# Reading a Nanobody Interface on Plastocyanin, One Mutant at a Time

A glutamate is the residue to notice first on this face of plastocyanin from Lutimaribacter: it carries a negative charge on a strand that also offers small greasy side chains. Plastocyanins are small copper proteins that carry electrons. The binder here is a nanobody, a single antibody domain that makes most of its contacts through three loops, CDR1, CDR2 and CDR3. Every structure and every outcome below is a computed prediction, not a laboratory measurement.

Target sequence (possibly one domain of the protein): MLRKTAAAALALGLISGSAYATEHEVAIVAGAFYPEITYVQPGDTVVIYNADDVPRKVFGDTFHFVTPNLHTGEEYTLTVTEGMPNEYFGKSFADDDSGESFGEGVTDAEQIADSDEDGKKMRGVLSFAPPPLDE

Starting binder: QVQLQESGGGLVQAGGSLRLSCAASGYVSRIRSVGWYRQAPGKEREFVAAIIPPDITRYADSVKGRFTISRDNAKNTVYLQMNSLKPEDTAVYYCAAIVRRSSRSLYWGQGTQVTVSS

Co-folded model of the target and the binder:
């Protein structure tokens, strides 16, 4: 039942131009990520844009990426790689704060993320699982 | 290039309602999100509400349950329905659009005054 010649099915031809890569958009608004969970595959891109009036950096759970300080309307494009850590976080900065020493000496990225009034961290998730069925 | 035109502001008694409109023109296919912001005299501009594709809505805590953002794609217009208005809602209200692939990522309307008398 296994097809060792799946490459002969020309799936490689359909992949050769990265035609299957999906661009996802994630908005920062009201101190949160929307959607909170983005279902991704390696090779996809995630465009994170700030729709808030507070500048923010976005950073991965292991600091595998850290954005510039994103002002209102600014964006960062993340390329999804195999095995990339699932969680990322956000933290606000003042307009003139570059965040040059950001993350230095920190062992838990979630600890430095913004919190809402209830203590919920500003967290997003990149999930490699199939999206939930909503039948 | 995106142009935004606000309307619907005015003077209203506390407890009253207003509906603001933000009509978009130009390269509207590039709009990612539309939001409402407000600025009272002597205060920093603050977020009020946003509508994000496909139709996700978010609100500042101070307006939740009283304000509703919506859109009419046929008219390229975003609305802010403001109910149960309070004197602290008095401000100039701005709509803003975040757009992709433009010389500017952020476009503002000119603002419309909302004044809530006690």
């Amino acid at each position: 039942m296994l097809r060792k010649t799946a490459a002969a099915a020309l799936a490689l031809g359909l992949i050769s131009g990265s035609a299957y890569a999906t661009e996802h958009e994630v908005a920062i608004v009201a101190g949160a990520f929307y959607p909170e969970i983005t279902y991704v595959q390696p090779g996809d891109t995630v465009v994170i844009y700030n729709a808030d009036d507070v500048p923010r950096k976005v950073f991965g759970d292991t600091f595998h990426f850290v954005t510039p300080n994103l002002h209102t309307g600014e964006e960062y494009t993340l390329t999804v790689t195999e095995g990339m850590p699932n969680e990322y976080f956000g933290k606000s900065f003042a307009d003139d704060d570059s965040g040059e020493s950001f993350g230095e000496g920190v062992t838990d990225a979630e600890q430095i993320a913004d919190s809402d009034e209830d203590g919920k961290k500003m967290r997003g998730v990149l999930s490699f699982a199939p999206p939930p069925l909503d039948e | 290039q995106v142009q935004l035109q606000e309307s619907g502001g005015g003077l209203v008694q506390a407890g009253g309602s207003l509906r603001l409109s933000c009509a978009a023109s130009g390269y509207v296919s590039r709009i990612r999100s539309v939001g409402w912001y407000r600025q009272a005299p002597g205060k920093e501009r603050e977020f009020v509400a946003a509508i994000i594709p496909p139709d996700i809505t978010r609100y500042a805590d101070s307006v939740k349950g009283r304000f509703t953002i919506s859109r009419d794609n046929a008219k390229n217009t975003v609305y802010l329905q403001m109910n149960s208005l309070k004197p602290e809602d008095t401000a100039v209200y701005y709509c803003a659009a975040i757009v992709r692939r433009s010389s500017r990522s952020l476009y503002w309307g000119q603002g419309t005054q909302v004044t809530v008398s006690s």

Both chains are numbered sequentially from their first residue, so the binder's numbers do not follow an antibody numbering scheme.

That glutamate is Glu25 of the target. Close by lie the target's Ala27, Val29, Tyr34, Val47 and Tyr49, which are mostly greasy or aromatic, a second acid, Glu75, and a loop stretch at Thr72 and Gly73. In the starting model, the binder's Arg32 (CDR1) pairs with Glu25 and Glu75, its CDR2 lies over Ala27, Val29 and Tyr34, and its CDR3 covers Tyr49, Ala51, Thr72 and Gly73. Each mutant below is built on the best design so far, the incumbent, and compared with it.

## 1. T57I and R58V

What happens when two CDR2 residues both become greasy? The binder's Arg58 lies against the target's Val29, while its neighbour Thr57 has no steady contact with the target.

Result: The pair is predicted to be strongly advantageous, and this mutant becomes the incumbent. Val58 keeps Val29 and adds the target's Tyr34, while Ile57 still touches nothing steadily. The binder's Ser33 also gains packing on Tyr49. A likely reason is that valine suits this greasy patch better than a charged arginine, though the two mutations were not tested apart.

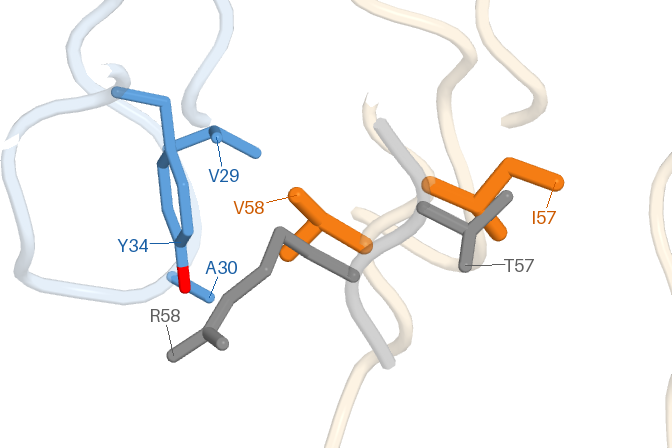
Close-up of R58V and T57I near the target's Val29, Ala30 and Tyr34, with the old side chains gray, the new ones orange and the target's residues blue. These views use one predicted model apiece and draw its polar contacts as dashes; the description keeps to bonds found in a majority of the models.

## 2. I56P and L106M

Can CDR2 take a proline while CDR3 takes a longer, more flexible side chain? The binder's Ile56 packs against the target's Tyr34, and its Leu106 against Thr72.

Result: This mutant is predicted to be damaging, so the incumbent stays. Pro56 still meets Tyr34, and Met106 touches both Thr72 and Gly73. The contacts therefore do not explain the loss, and neither mutation can be singled out.

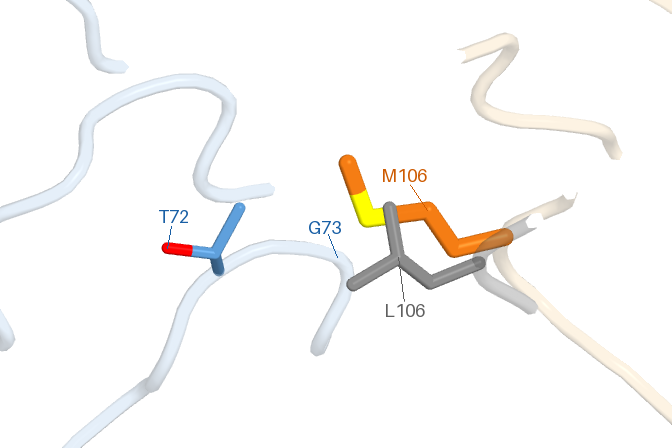
Close-up of L106M near the target's Thr72 and Gly73.

## 3. V58W and I98V

Would a large aromatic ring make more of the greasy patch, with a slightly smaller residue in CDR3? The binder's Val58 packs on the target's Val29 and Tyr34; its Ile98 packs on Tyr49, Ala51 and Gly73.

Result: Together the two are predicted to be severely damaging, and the incumbent is kept. The model does not settle on a reliable arrangement, so no new contacts can be read. Tryptophan is far bulkier than valine and may simply not fit, but I98V could share the blame.

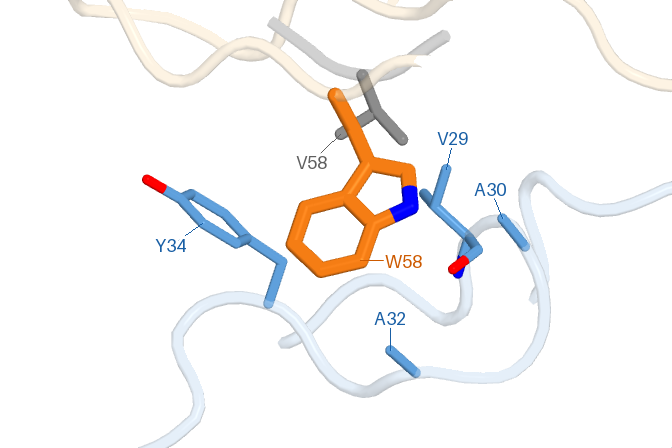
Close-up of V58W near the target's Val29, Ala30, Ala32 and Tyr34.

## 4. P54N

Does a residue that touches nothing matter? The binder's Pro54, in CDR2, has no steady contact with the target.

Result: The mutation is predicted to be advantageous, and the mutant becomes the incumbent. Asn54 makes no steady contact either. Nearby, the binder's Ile52 picks up the target's Tyr34 while Ile56 lets go of it. That exchange looks roughly even, so the contacts leave the gain unexplained; an effect on the loop's own shape is possible.

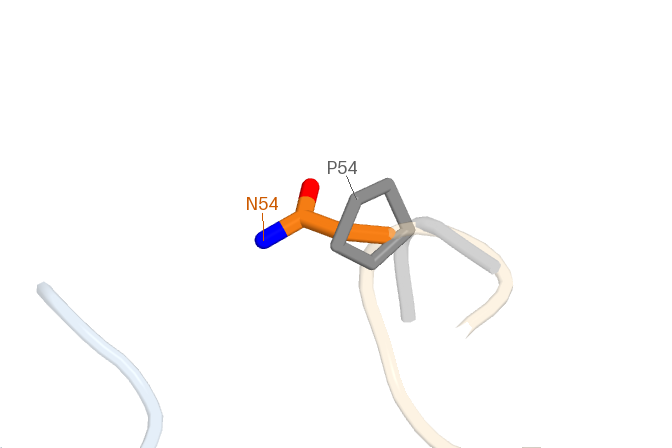
Close-up of P54N, with no target residue close enough to be drawn.

## 5. P53A and L106N

What if one CDR2 residue shrinks and one CDR3 residue turns polar? The binder's Pro53 packs on the target's Glu25, and its Leu106 on Thr72.

Result: Here the prediction is severely damaging, and the incumbent stands. Ala53 only grazes Glu25, while Asn106 hydrogen-bonds through its side chain to the backbone of Thr72. Ile56 regains Tyr34 and Ser105 packs on Gly73, but the binder's Phe47 loses both its packing on Asp53 and its backbone hydrogen bond to it. Losing that framework contact may contribute; the share of each mutation is unknown.

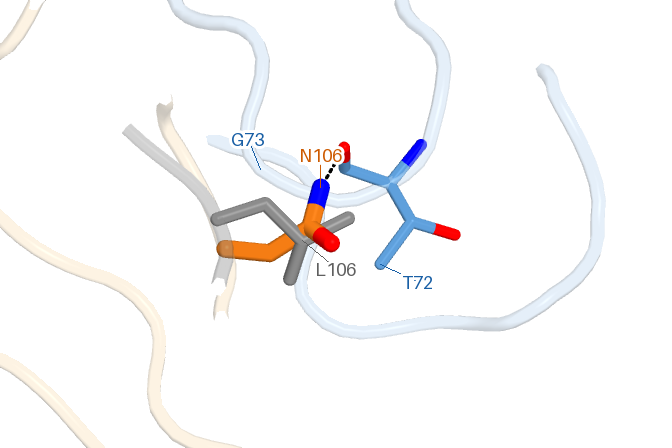
Close-up of L106N near the target's Thr72 and Gly73.

## 6. S33N

Is there room for a slightly larger polar residue in CDR1? The binder's Ser33 sits lightly against the target's Tyr49 and Ala51.

Result: This single mutation is predicted to be severely damaging, so the incumbent remains. Asn33 touches the same two residues just as lightly, and Ile52 even gains packing on Val29. The contacts do not account for the drop, though asparagine's larger size may be poorly accommodated.

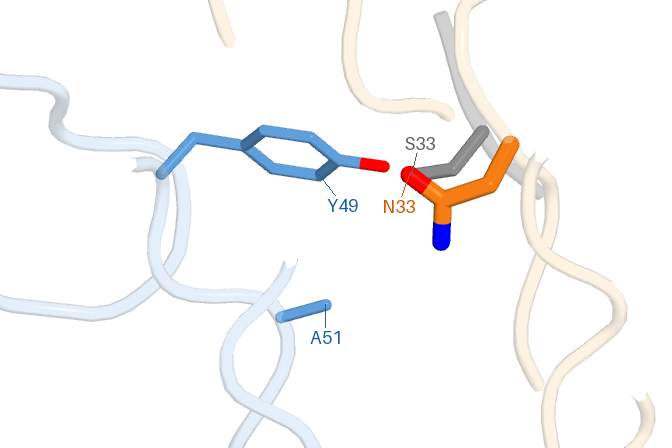
Close-up of S33N near the target's Tyr49 and Ala51.

## 7. Y59R and I98D

Can charge replace an aromatic residue in CDR2 and a greasy one in CDR3? The binder's Tyr59 brushes the target's Ala30, and its Ile98 packs on Tyr49, Ala51 and Gly73.

Result: The mutant is predicted to be severely damaging, and the incumbent is retained. Arg59 finds no steady contact. Asp98 packs on Ala51 and hydrogen-bonds to the backbone of Gly73, but the whole binder shifts: Arg32 loses its salt bridge with Glu25, and the framework hydrogen bonds from Tyr37 to Ala51 and from Phe47 to Asp53 disappear. New contacts from Arg32, Ser33 and Arg104 do not make up for this in the prediction. Aspartate probably suits the site badly because it adds negative charge near the target's acids, although Y59R came with it.

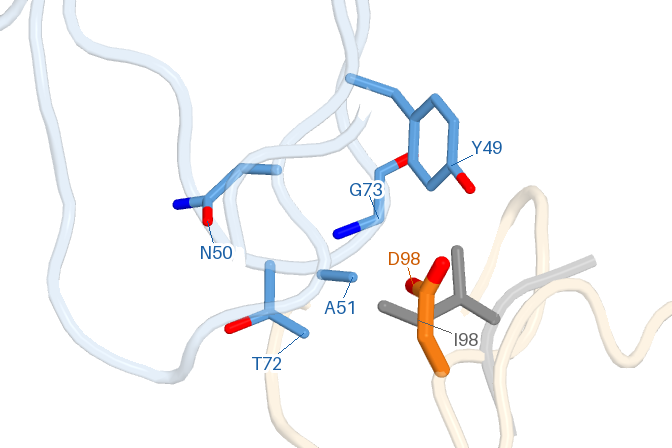
Close-up of I98D near the target's Tyr49, Asn50, Ala51, Thr72 and Gly73.

## 8. P53R and S105P

Would a second arginine help to hold Glu25? The binder's Pro53 already packs on that target residue, while the side chain of its Ser105 hydrogen-bonds to the backbone of Gly73.

Result: The combination is predicted to be damaging, and the incumbent keeps its place. Arg53 does form a salt bridge with Glu25, but the binder's Arg100 loses its own with the same acid. Pro105 packs on Gly73 without the hydrogen bond, and Ile52 lets go of Tyr34. One salt bridge seems to have replaced another, leaving little net gain in charge pairing.

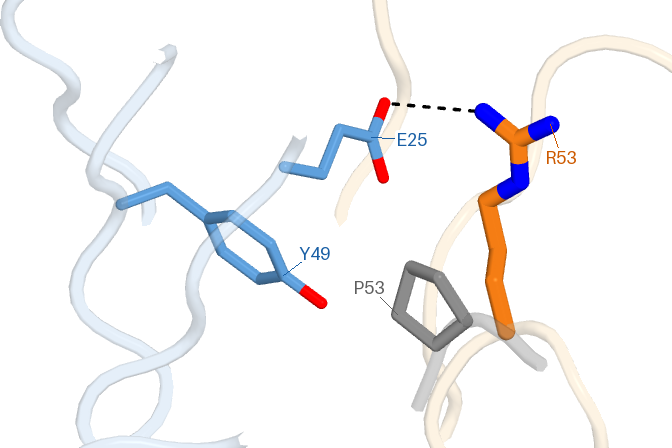
Close-up of P53R near the target's Glu25 and Tyr49.

## 9. L106S

How much does the greasy side chain at the tip of CDR3 contribute? The binder's Leu106 packs on the target's Thr72.

Result: Serine alone is predicted to be damaging here, and the incumbent is unchanged. Ser106 merely skims Thr72 and Gly73, while the binder's Trp108 moves into contact with Thr72. The small, polar serine probably gives up useful greasy contact.

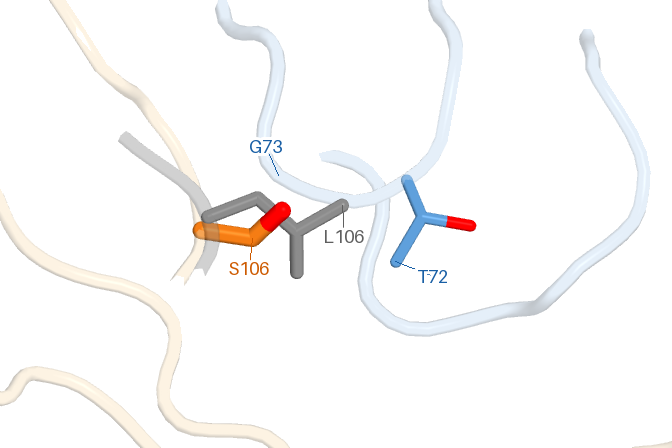
Close-up of L106S near the target's Thr72 and Gly73, with the old binder laid onto the new pose.

## 10. I52L and L106I

Can two greasy residues change shape without changing character? The binder's Ile52 packs on the target's Ala27 and Tyr34, and its Leu106 on Thr72.

Result: The pair is predicted to be advantageous, and this mutant is the new incumbent. Leu52 keeps both of its partners, Ile106 holds Thr72 and adds Gly73, and Ile56 packs on Tyr34 again. The extra packing may help, but it cannot be the whole story, since Met106 also reached Gly73 in a mutant that lost. Credit between the two mutations stays undivided.

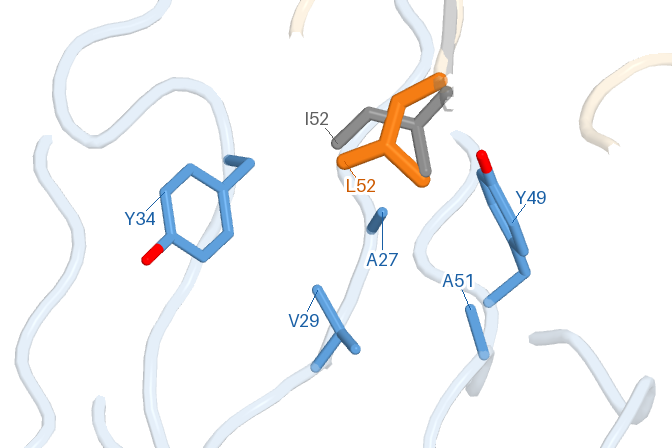
Close-up of I52L near the target's Ala27, Val29, Tyr34, Tyr49 and Ala51.

## 11. R32Y and S105A

Can an aromatic ring stand in for the CDR1 arginine? The binder's Arg32 packs on the target's Glu25, Val47 and Tyr49 and forms salt bridges with Glu25 and Glu75. Ser105 hydrogen-bonds to the backbone of Gly73.

Result: This mutant is predicted to be severely damaging, and the incumbent holds. Tyr32 packs on Glu25, Ala27, Tyr49 and Ala51, and Ala105 on Thr72, but the binder shifts. It loses the framework hydrogen bonds to Ala51 and Asp53, while Arg45 gains a salt bridge with Asp53. Tyrosine has no positive charge to offer the two glutamates, a likely cost, though S105A may add to it.

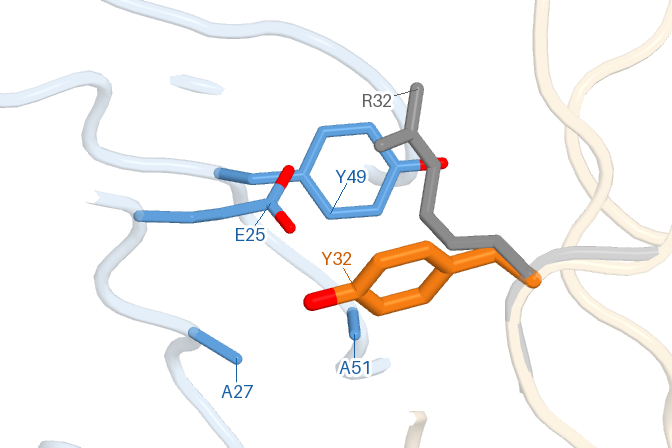
Close-up of R32Y near the target's Glu25, Ala27, Tyr49 and Ala51, with the old binder laid onto the new pose.

## 12. L52P and S105A

Does CDR2 accept proline at its greasy centre? The binder's Leu52 packs on the target's Ala27 and Tyr34, and Ser105 hydrogen-bonds to the backbone of Gly73.

Result: The two mutations are predicted to be severely damaging together, leaving the incumbent in place. No dependable arrangement emerges, so the new contacts are unknown. Proline is smaller than leucine and may fill the greasy site less well, but the effects cannot be separated.

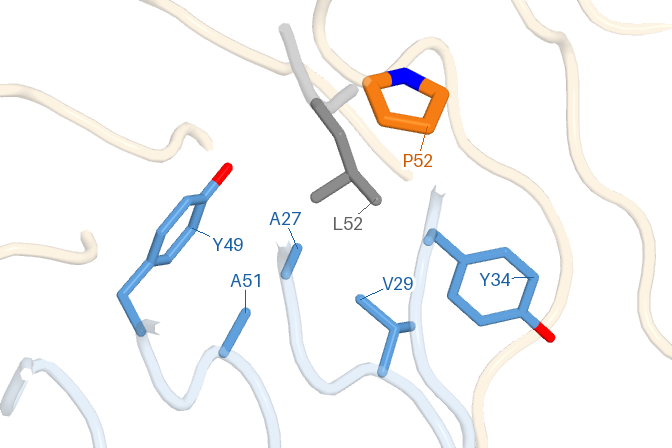
Close-up of L52P near the target's Ala27, Val29, Tyr34, Tyr49 and Ala51.

## 13. R32Y

What does the tyrosine do with Ser105 left intact? Again, the binder's Arg32 packs on the target's Glu25, Val47 and Tyr49 and pairs with Glu25 and Glu75.

Result: On its own, R32Y is predicted to be severely damaging, and the incumbent stays. The modelled placement is too uncertain to read contacts from. The simplest inference is that the lost positive charge matters, and this mutant shows that S105A is not needed for a large drop.

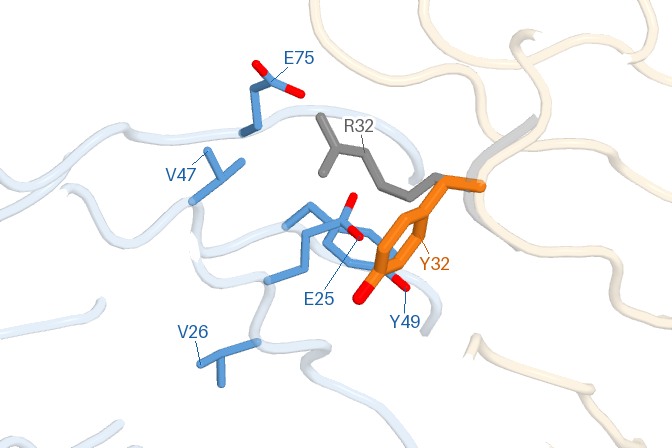
Close-up of R32Y near the target's Glu25, Val26, Val47, Tyr49 and Glu75, with the variant laid onto the earlier design's pose.

## 14. V58I and I98L

How exact must the greasy shapes be? The binder's Val58 packs on the target's Val29 and Tyr34, and its Ile98 on Tyr49, Ala51 and Gly73.

Result: Even these mild swaps are predicted to be damaging as a pair, so the incumbent continues. Ile58 and Leu98 keep all the listed partners, and only Ser33 loses its packing on Tyr49. Fit may matter here beyond greasiness, but the contacts give little explanation.

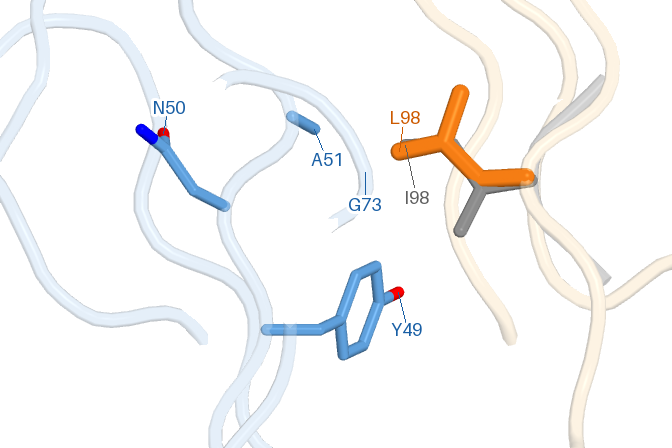
Close-up of I98L near the target's Tyr49, Asn50, Ala51 and Gly73.

## 15. P53G and V58N

Can hydrogen bonds replace packing in CDR2? The binder's Pro53 packs on the target's Glu25, and its Val58 on Val29 and Tyr34.

Result: The exchange is predicted to be severely damaging, and the incumbent is not displaced. Gly53 makes a backbone hydrogen bond to Tyr49, while Asn58 packs on Val29 and hydrogen-bonds to Tyr34. Polar asparagine is probably a poor match for the greasy patch, though P53G may matter too.

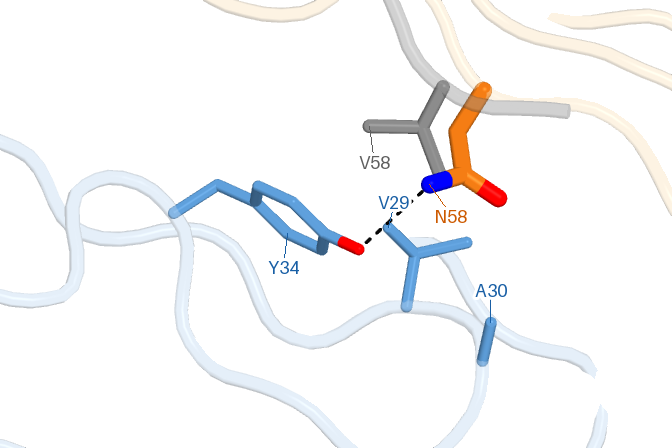
Close-up of V58N near the target's Val29, Ala30 and Tyr34.

## 16. R32S and I98L

What if the CDR1 arginine becomes small as well as neutral? The binder's Arg32 packs on the target's Glu25, Val47 and Tyr49 and pairs with Glu25 and Glu75; Ile98 packs on Tyr49, Ala51 and Gly73.

Result: This mutant is predicted to be severely damaging, and the incumbent survives. Ser32 just grazes Glu25, and Leu98 loses Gly73. Arg100 swaps its salt bridge with Glu25 for one with Glu23, and Pro53 drops its packing on Glu25. Serine cannot replace the arginine's charge, which probably hurts, with I98L a possible contributor.

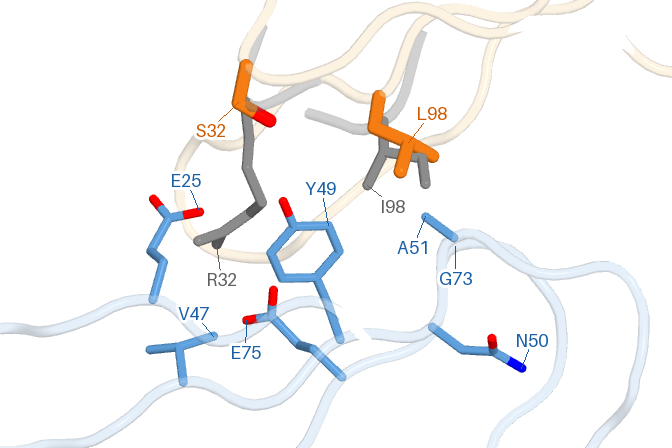
Close-up of I98L and R32S near the target's Glu25, Val47, Tyr49, Asn50, Ala51, Gly73 and Glu75.

## The design that remains

The best design is the mutant that brought in I52L and L106I, which also carries T57I, R58V and P54N. It is predicted to be far better than the starting binder, with a confidently modelled interface.

Final binder: QVQLQESGGGLVQAGGSLRLSCAASGYVSRIRSVGWYRQAPGKEREFVAAILPNDIIVYADSVKGRFTISRDNAKNTVYLQMNSLKPEDTAVYYCAAIVRRSSRSIYWGQGTQVTVSS

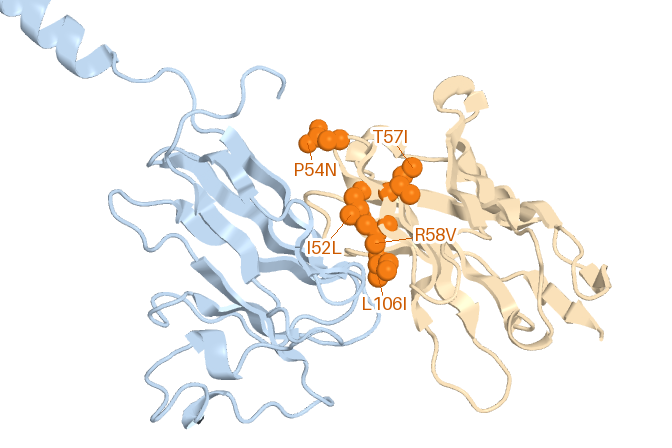
The whole final complex, with the target pale blue, the binder pale orange and the side chains that differ from the start shown as orange spheres.

## What this target wants from a binder

The predictions favor a positive charge facing Glu25 and Glu75. Arginine at binder position 32 fills that role, and tyrosine fails there even as a lone mutation. Adding another arginine at position 53 brings no predicted benefit, at least alongside S105P.

Around Ala27, Val29 and Tyr34, they favor compact greasy side chains: leucine at 52 and valine at 58. Tryptophan, isoleucine and asparagine at 58 all lose, but each arrived with a second mutation. Isoleucine at 98, facing Tyr49, Ala51 and Gly73, also looks worth keeping; valine, aspartate and leucine lose there, again always in company.

At Thr72 and Gly73, a greasy residue at 106 is favored, and serine alone is a step down. Ser105 beside it, with its hydrogen bond to Gly73, is best left alone, though its replacements were never tested singly. Ser33 should stay small, since asparagine alone is costly.

Two framework contacts deserve protection: the Tyr37 side chain's hydrogen bond to the backbone of Ala51, and the Phe47 backbone's hydrogen bond to Asp53. Both vanish in the two mutants where the binder visibly shifts. Finally, P54N is a reminder that a residue with no steady contact can still change the prediction, for reasons the contacts do not show.